# Questions about a nanobody and a VRR-NUC domain protein

The target is a bacterial VRR-NUC domain-containing protein, and the sequence used here may cover just one domain of it.

Target sequence: MNLGEYQHCVCRKMGNTQAHCLGEYTLGEQGKQVRLTPKTGERGVAIVLDGCVLRDNQPKCDGLFLWQGNQRHAAVLVELKGAGDIPHAFEQLAYVKRHRAEYRQLVACLEEEARGRVEEKAVVVTNGLLPKPEQERLENHHGIRVMAVIHCEASSPIPEIRDYL

The binding site is mostly helical, with loops at its margins, and it mixes charged, aromatic and histidine side chains. The binder is a 120-residue nanobody (VHH) that meets this surface with three loops, CDR1, CDR2 and CDR3.

Starting nanobody: QVQLVESGGGMVQPGGSLRLSCAASGFTFRYSFMSWVRRAPGKGPEWVSTILSSGSYKDYADSVKGRFTISRDNAKNTLYLQMNSLKPEDTALYYCAKEGPNKIGEYDYWGQGTQVTVSS

The two are predicted to dock like this:
Amino acid sequence: MNLGEYQHCVCRKMGNTQAHCLGEYTLGEQGKQVRLTPKTGERGVAIVLDGCVLRDNQPKCDGLFLWQGNQRHAAVLVELKGAGDIPHAFEQLAYVKRHRAEYRQLVACLEEEARGRVEEKAVVVTNGLLPKPEQERLENHHGIRVMAVIHCEASSPIPEIRDYL
Amino acid sequence: QVQLVESGGGMVQPGGSLRLSCAASGFTFRYSFMSWVRRAPGKGPEWVSTILSSGSYKDYADSVKGRFTISRDNAKNTLYLQMNSLKPEDTALYYCAKEGPNKIGEYDYWGQGTQVTVSS
């Protein structure tokens, strides 16, 4: 997948220079991790946004997965948030989706390669809890689908989000 | 029904100050990105400032940076614009606007505006 000027922000199996890259398909920060592992016949990349694609002082989220399945394709924004303010995570996700041209450029790269519609989703990995009705209100208000709000403790297995696609 | 009601406009001399308010109702204000937009006589709308839902990030047009301050009180469902060091070119009808969910610069709802006139 050609990401142009952002190719250096893609996580690799080995030789990663980005602190958020904990593996080829794994993004992490401060003891929280999330993974989107493509199956045979699929393609996927994990991309560092905070500190690589997004470098200024504007609101950012941590990373992005691009996934190309057989007939479905997805861009999944990633926010790794400590205990607390899940509405703030939605604020950051919504800002990136609506206001960051860099995110739109990355989605366009997948759209061009896939020659089709890309589903735009997000995941929040957090110590916090959000009732489903409140999640739905935040999603509708911000125009973004959060496919999972994953509760993660430091000793937990790395969450695999492919199953939520 | 969504309502945005601006107030606090008026006539002021150059160098003066005004504080605009916008009372919001009919939607979840604390989740909304809010903006001030102004329309000078004979001109199209000009973006002035945006504040994110928590107030954690604020942005301003270059023409007003350092002079205007956007703020919000989510407990009172109210948006504010403090305008200092006013200039004749700040003369405009000022609107409170709620950002829509799709893309930058798309506003779902607007108020009717409050007039600000800066003249000698």
């Amino acid at each position: 997948m050609n990401l142009g000027e952002y190719q250096h922000c893609v996580c690799r199996k080995m030789g990663n220079t980005q602190a958020h890259c904990l593996g080829e398909y794994t993004l992490g920060e401060q003891g929280k991790q999330v993974r989107l592992t493509p199956k045979t016949g699929e393609r996927g990349v994990a991309i560092v946004l905070d500190g690589c694609v997004l470098r200024d002082n504007q609101p950012k989220c941590d990373g992005l997965f691009l996934w190309q399945g057989n007939q479905r394709h997805a861009a999944v924004l990633v926010e790794l948030k400590g205990a607390g303010d899940i509405p703030h995570a939605f604020e950051q996700l919504a800002y990136v989706k609506r206001h960051r041209a860099e995110y739109r450029q990355l989605v366009a790269c997948l759209e061009e390669e896939a020659r089709g519609r890309v589903e735009e989703k997000a995941v929040v990995v957090t110590n916090g809890l959000l009732p489903k009705p409140e999640q739905e209100r935040l999603e509708n208000h911000h125009g973004i689908r959060v496919m999972a709000v994953i509760h993660c403790e430091a000793s937990s297995p790395i969450p695999e989000i492919r199953d939520y696609l | 029904q969504v309502q945005l009601v601006e107030s606090g406009g008026g006539m002021v001399q150059p160098g003066g100050s005004l504080r605009l308010s916008c009372a919001a109702s009919g939607f979840t204000f604390r989740y909304s990105f809010m903006s001030w937009v102004r329309r000078a006589p004979g001109k199209g709308p000009e973006w002035v400032s945006t504040i994110l839902s928590s107030g954690s990030y604020k942005d301003y047009a270059d023409s007003v940076k350092g002079r205007f301050t956007i703020s919000r009180d989510n407990a009172k469902n109210t948006l504010y614009l403090q305008m200092n060091s006013l200039k004749p070119e700040d003369t405009a009808l000022y609107y409170c606007a709620k950002e829509g969910p799709n893309k930058i610069g798309e506003y779902d709802y607007w108020g009717q505006g409050t007039q600000v006139t800066v003249s000698s």

Residues are numbered sequentially along each chain, not by an antibody scheme. Every structure and outcome here is a model's prediction, and none has been checked by experiment. Each mutant is made from the best design so far and compared with it, beginning with the starting nanobody.

## Mutant 1

Is p.Tyr31Leu, in CDR1, likely to strengthen binding?

Prediction: No, it probably weakens it.

The binder's Tyr31 hydrogen-bonds to target Glu134 and rests against target Leu138 and His141, while its backbone also bonds to that histidine. Leucine is hydrophobic but has neither the ring nor the hydroxyl. The mutant cannot be placed reliably on the target, so we can only infer that these features matter. We keep tyrosine.

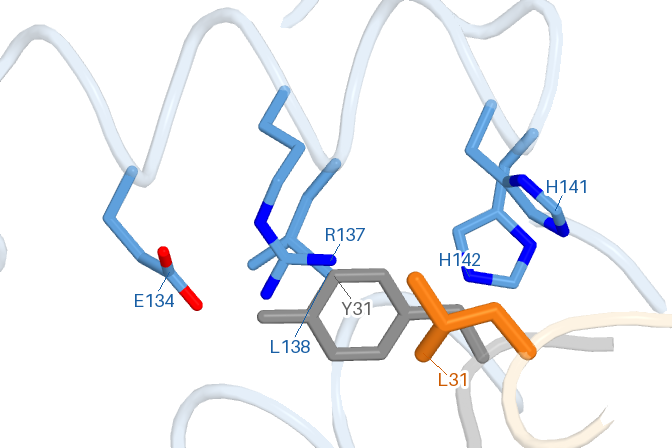
The p.Tyr31Leu swap, with the old side chain in gray, the new one in orange, and target residues including Glu134, Leu138 and His141 in blue. In every panel, a dashed line is a polar contact in that particular model; a bond that most other predictions lack is treated as absent in the text.

## Mutant 2

Would p.Gly55Tyr/p.Lys98Leu, in CDR2 and CDR3, be expected to raise or lower binding?

Prediction: Lower it, most likely, and by a lot.

The binder's Gly55 has no lasting contact with the target, and its Lys98 only grazes target His141. The mutant has no dependable binding arrangement, which those sparse contacts do not explain. Losing a flexible glycine or a charged lysine might reshape a loop, but we cannot say which swap is responsible. Neither is kept.

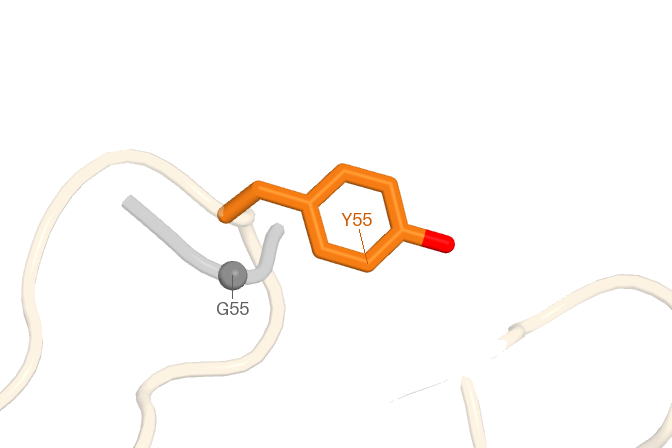
The p.Gly55Tyr swap, with no target residue near enough to draw.

## Mutant 3

Does p.Leu52Gln, in CDR2, disrupt the binder's association with the target?

Prediction: Yes, association is expected to be severely disrupted.

The binder's Leu52 nestles against target Pro59, Glu91 and Tyr95, where the proline and tyrosine rings offer a largely nonpolar surface. With glutamine, the model finds no convincing fit. A polar amide here would plausibly give up its hydrogen bonds to water and get little in return. Leucine stays.

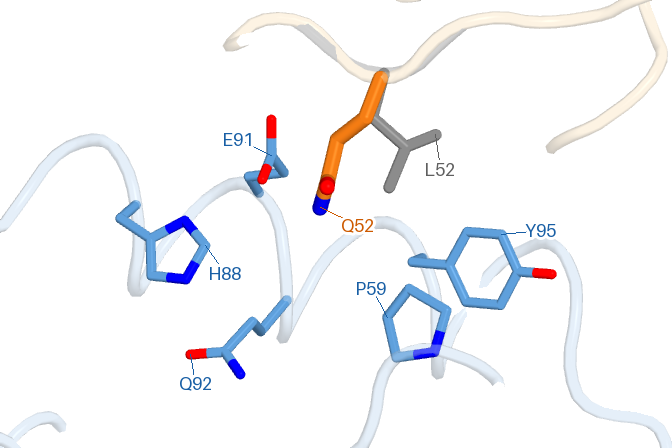
The p.Leu52Gln mutant laid onto the earlier design's pose, beside target Pro59, Glu91 and Tyr95.

## Mutant 4

Could p.Ser54Gln, also in CDR2, boost the binder's affinity?

Prediction: No, it likely reduces binding sharply.

The binder's Ser54 hydrogen-bonds to target Glu91 through both backbone and hydroxyl, and its neighbours Ser53 and Ser56 bond to the same glutamate. Glutamine can donate hydrogen bonds too, but its amide sits at the end of a longer, flexible arm and probably cannot reproduce serine's close geometry. The mutant's own contacts are too uncertain to read, and it is set aside.

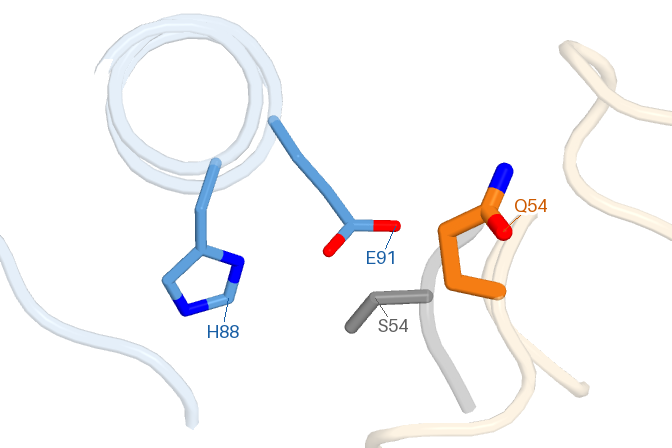
The p.Ser54Gln swap beside target His88 and Glu91.

## Mutant 5

What is your best estimate: does p.Phe33Tyr, in CDR1, strengthen, weaken or preserve binding?

Prediction: It weakens it greatly, by this estimate.

The binder's Phe33 lies at the heart of the site, against target Glu91, Tyr95, Arg98 and His142. Tyrosine adds only a hydroxyl, yet no trustworthy complex emerges. In such close surroundings, that group may lack either room or a suitable hydrogen-bond partner. We keep phenylalanine.

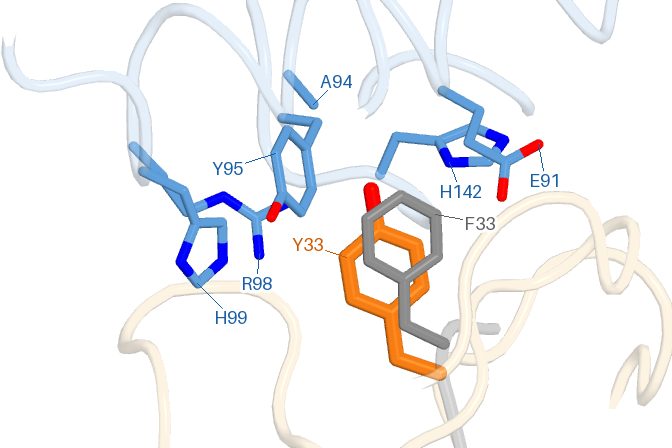
The p.Phe33Tyr swap among target Glu91, Ala94, Tyr95, Arg98, His99 and His142.

## Mutant 6

Does p.Phe33Gln/p.Leu52Phe, spanning CDR1 and CDR2, improve recognition of the target?

Prediction: No, modelled recognition becomes much worse.

Both original binder residues lean on target Glu91 and Tyr95, forming a shared hydrophobic patch. One swap makes that patch more polar and the other adds bulk, and the resulting binder has no clear seat on the target. Either swap could do the damage, since neither is tried alone. Both are dropped.

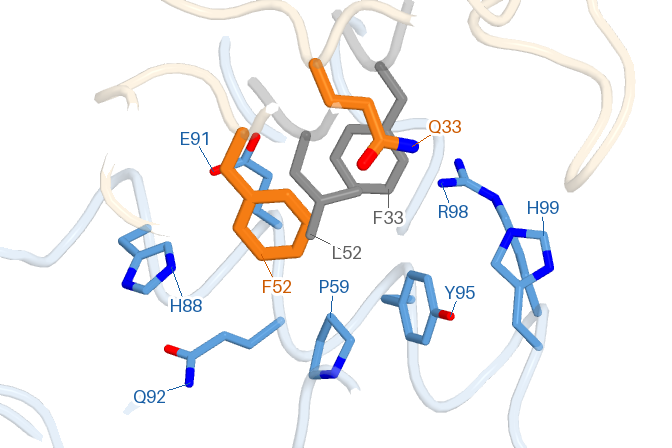
The p.Phe33Gln/p.Leu52Phe swaps with target residues including Pro59, Glu91, Tyr95 and Arg98.

## Mutant 7

Is p.Ser54Arg/p.Lys103Thr, in CDR2 and CDR3, likely to strengthen binding?

Prediction: No, it probably weakens it a great deal.

You might expect arginine to pair with target Glu91, but the modelled complex is too uncertain to support such a salt bridge. The mutant gives up the Ser54 hydroxyl that bonds to that glutamate, along with the binder's Lys103, which only brushes target Arg98. We cannot separate the two effects, and the starting nanobody remains the best design so far.

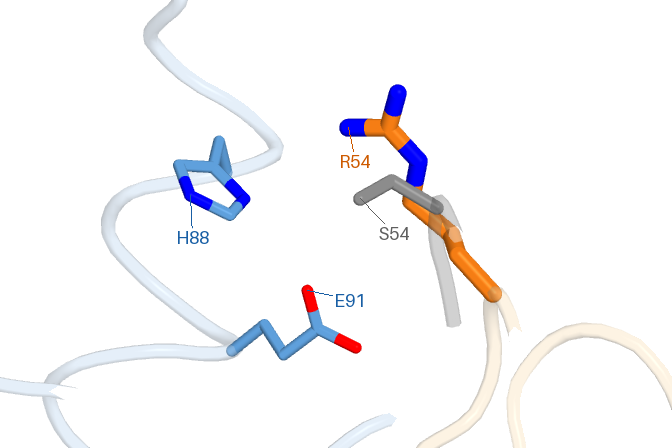
The p.Ser54Arg swap beside target His88 and Glu91.

## Mutant 8

Relative to the best design so far, would p.Gly105Tyr, in CDR3, be expected to raise or lower binding?

Prediction: Raise it, most likely.

Neither glycine nor tyrosine at this position holds a steady contact with the target here. Elsewhere, the binder's Phe33 gains packing against target Ala94 and loses it against His142. These contacts do not really explain the gain, although replacing a flexible glycine may steady CDR3. We carry Tyr105 forward.

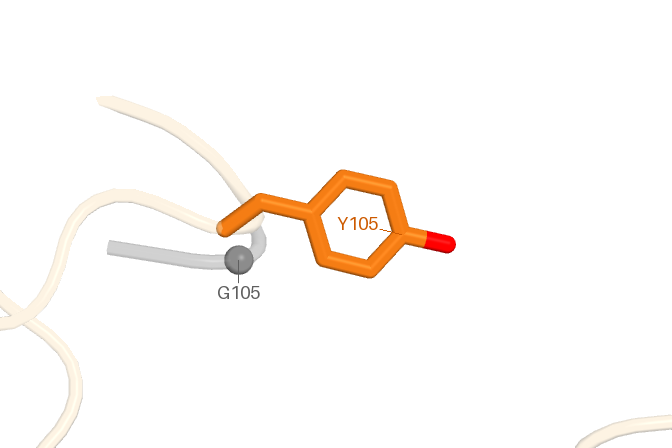
The p.Gly105Tyr swap, with no target residue near enough to draw.

## Mutant 9

Does p.Tyr57Pro, in CDR2, disrupt association with the target?

Prediction: Yes, the computed association suffers badly.

The binder's Tyr57 spreads its ring across target Gln58, Pro59 and Tyr95, linking a loop of the site to a helix. Proline offers much less surface and constrains the backbone, and either change could explain why the mutant finds no reliable placement. Tyr57 stays.

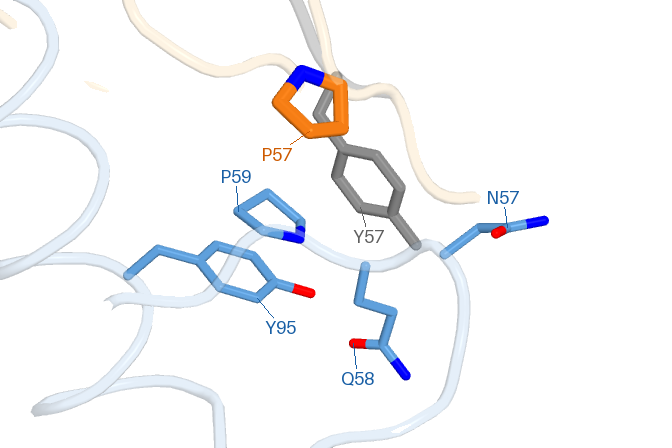
The p.Tyr57Pro mutant laid onto the earlier design's pose, beside target Asn57, Gln58, Pro59 and Tyr95.

## Mutant 10

Could p.Pro101Asn, in CDR3, tighten the binder's hold on the target?

Prediction: No, it likely loosens it.

The binder's Pro101 just skims target Lys97, Arg98 and His141 through Gly143. Asparagine looks more engaged: its backbone bonds to target Arg98, its side chain bonds to the backbone of Asn140, and it presses against His142 and Gly143. Contacts alone therefore do not account for the loss. Perhaps proline's rigidity is worth more than the new bonds. We keep proline.

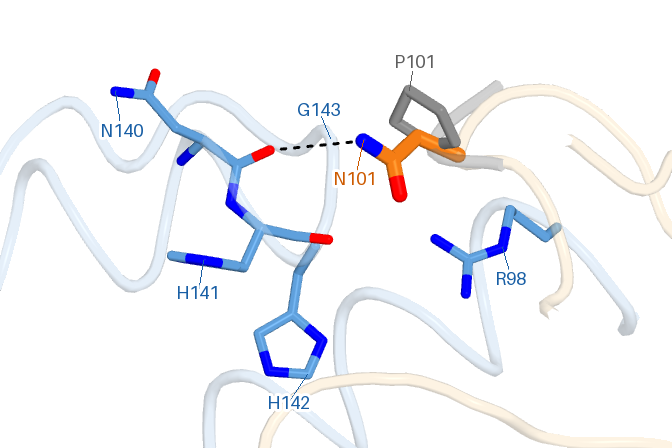
The p.Pro101Asn swap with target Arg98, Asn140, His141, His142 and Gly143.

## Mutant 11

Would you estimate that p.Lys103Leu, in CDR3, strengthens, weakens or preserves binding?

Prediction: It weakens it, by this estimate.

Lysine's glancing contact with target Arg98 gives way to a leucine with no lasting target partner. Meanwhile, target His142 gains a backbone hydrogen bond from the binder's Tyr31 and packing from its Phe33. Nothing here clearly explains the decline, and the swap is not kept.

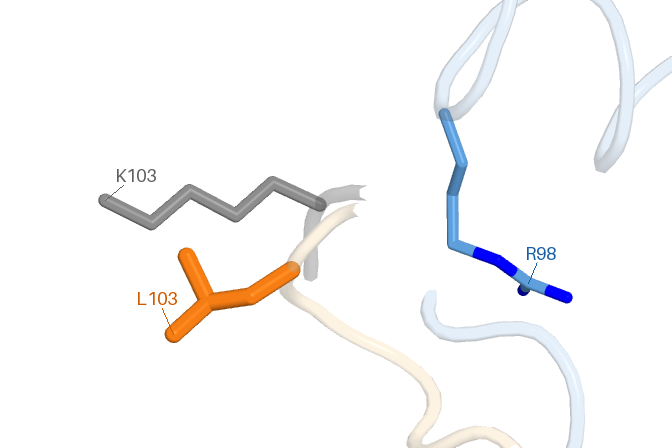
The p.Lys103Leu swap near target Arg98.

## Mutant 12

Does p.Lys103Gln, at the same position, confer better recognition of the target?

Prediction: No, recognition is expected to worsen greatly.

Glutamine brushes target Arg98 much as lysine does, and the binder's Pro101 gains a backbone hydrogen bond to that arginine. Again the contacts offer no answer. Since nonpolar leucine and polar glutamine both fare worse, lysine's charge may matter, perhaps within the nanobody itself. Lys103 stays.

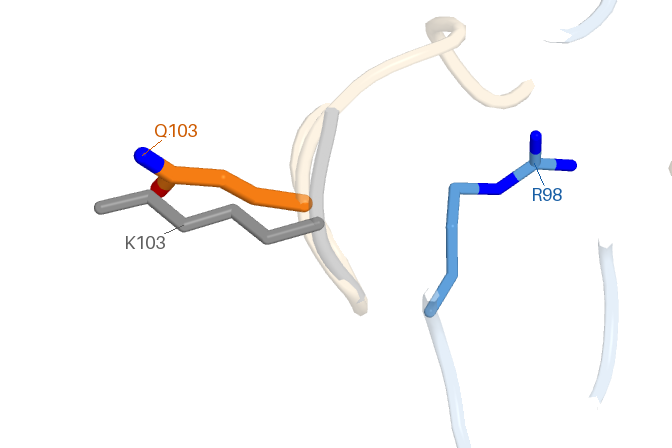
The p.Lys103Gln swap near target Arg98.

## Mutant 13

Is p.Ser54Tyr/p.Ile104Ala, in CDR2 and CDR3, likely to strengthen binding?

Prediction: Yes, it likely does.

The binder's Tyr54 keeps the backbone bond to target Glu91 and lays its ring against target Pro87 and His88, but the side-chain bonds from binder positions 53 and 54 to Glu91 are lost. Ala104, like isoleucine, bonds backbone to backbone with target Arg98 and touches His99. The binder's Tyr105 now reaches that histidine too.

This mutant alone cannot tell us which swap helps. Both go forward.

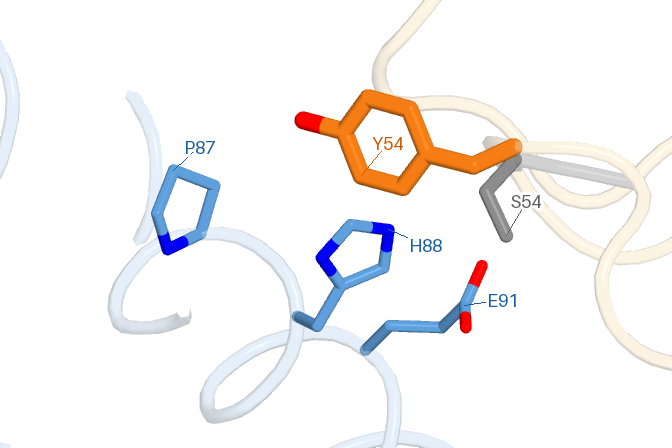
The p.Ser54Tyr swap with target Pro87, His88 and Glu91.

## Mutant 14

Would p.Ala104Ser, in CDR3, be expected to raise or lower binding?

Prediction: Lower it, most likely, and steeply.

Serine still touches target His99, but it bonds to the backbone of target Arg98 through its hydroxyl, where alanine uses its own backbone. The binder's Phe33 also loses contact with target Ala94. Isoleucine and alanine are both nonpolar and both accommodated, so a hydroxyl may pull the loop into a less favorable position. We keep alanine.

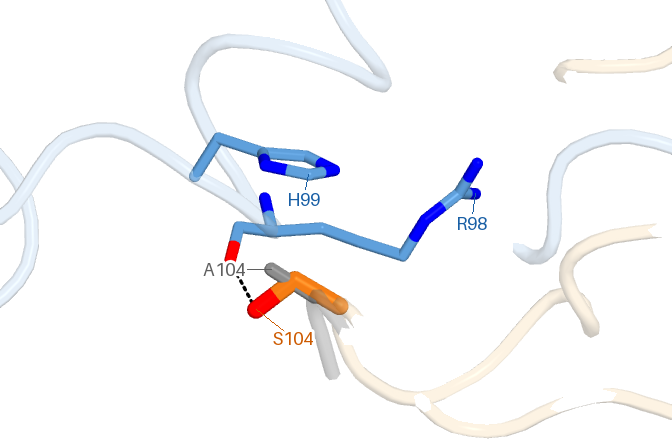
The p.Ala104Ser swap beside target Arg98 and His99.

## Mutant 15

Does p.Tyr54Ser, which returns serine to this CDR2 position, disrupt association with the target?

Prediction: No, association is promoted in the model.

The ring's contacts with target Pro87 and His88 go, while the binder's Ser53 and Ser54 recover their side-chain bonds to Glu91. Those bonds seem to outweigh the packing, although that packing may be why tyrosine is tolerated better than glutamine. Serine is kept.

We can now interpret mutant 13. The present design differs from mutant 8 only by p.Ile104Ala and ranks above it, so alanine earns the credit, perhaps by making room for Tyr105 to reach target His99.

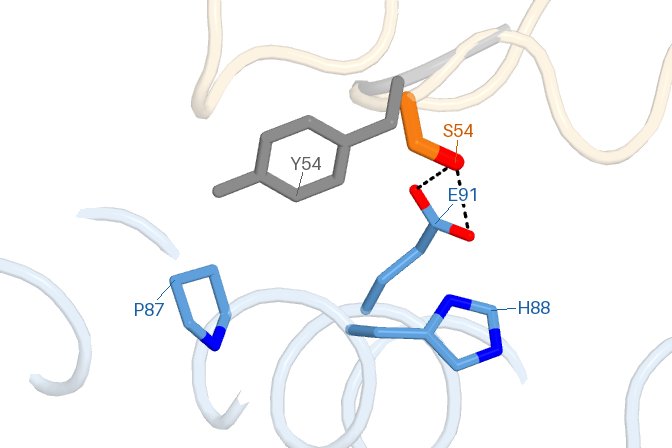
The p.Tyr54Ser swap with target Pro87, His88 and Glu91.

## What does this target want from a binder?

The best design overall is mutant 15, which carries p.Ile104Ala/p.Gly105Tyr relative to the start. It is predicted to bind far better than the starting nanobody, and its interface is modelled with confidence.

Final nanobody: QVQLVESGGGMVQPGGSLRLSCAASGFTFRYSFMSWVRRAPGKGPEWVSTILSSGSYKDYADSVKGRFTISRDNAKNTLYLQMNSLKPEDTALYYCAKEGPNKAYEYDYWGQGTQVTVSS

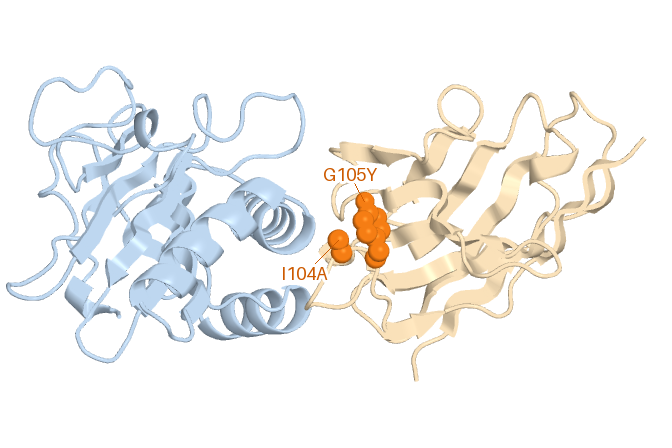
The whole final complex, with the target in pale blue, the binder in pale orange, and the side chains that differ from the start as orange spheres.

The predictions favor a hydrophobic core in which the binder's Phe33, Leu52 and Tyr57 gather around target Tyr95. Beside it, they favor small hydroxyl side chains at binder positions 53, 54 and 56, bonding to target Glu91. In CDR1, Tyr31 reaches target Glu134 and joins Ser32 in holding His141.

In CDR3, the binder's Glu99, which is never varied, forms a salt bridge with target Arg98 and a hydrogen bond with His99. The predictions prefer a small nonpolar alanine at position 104 and a tyrosine at 105, both against that histidine. They also favor keeping Pro101 and Lys103, however lightly these touch the target.

They argue against adding polarity at binder positions 33, 52 or 104, removing the aromatic rings at 31 or 57, and putting a long, flexible side chain in place of Ser54.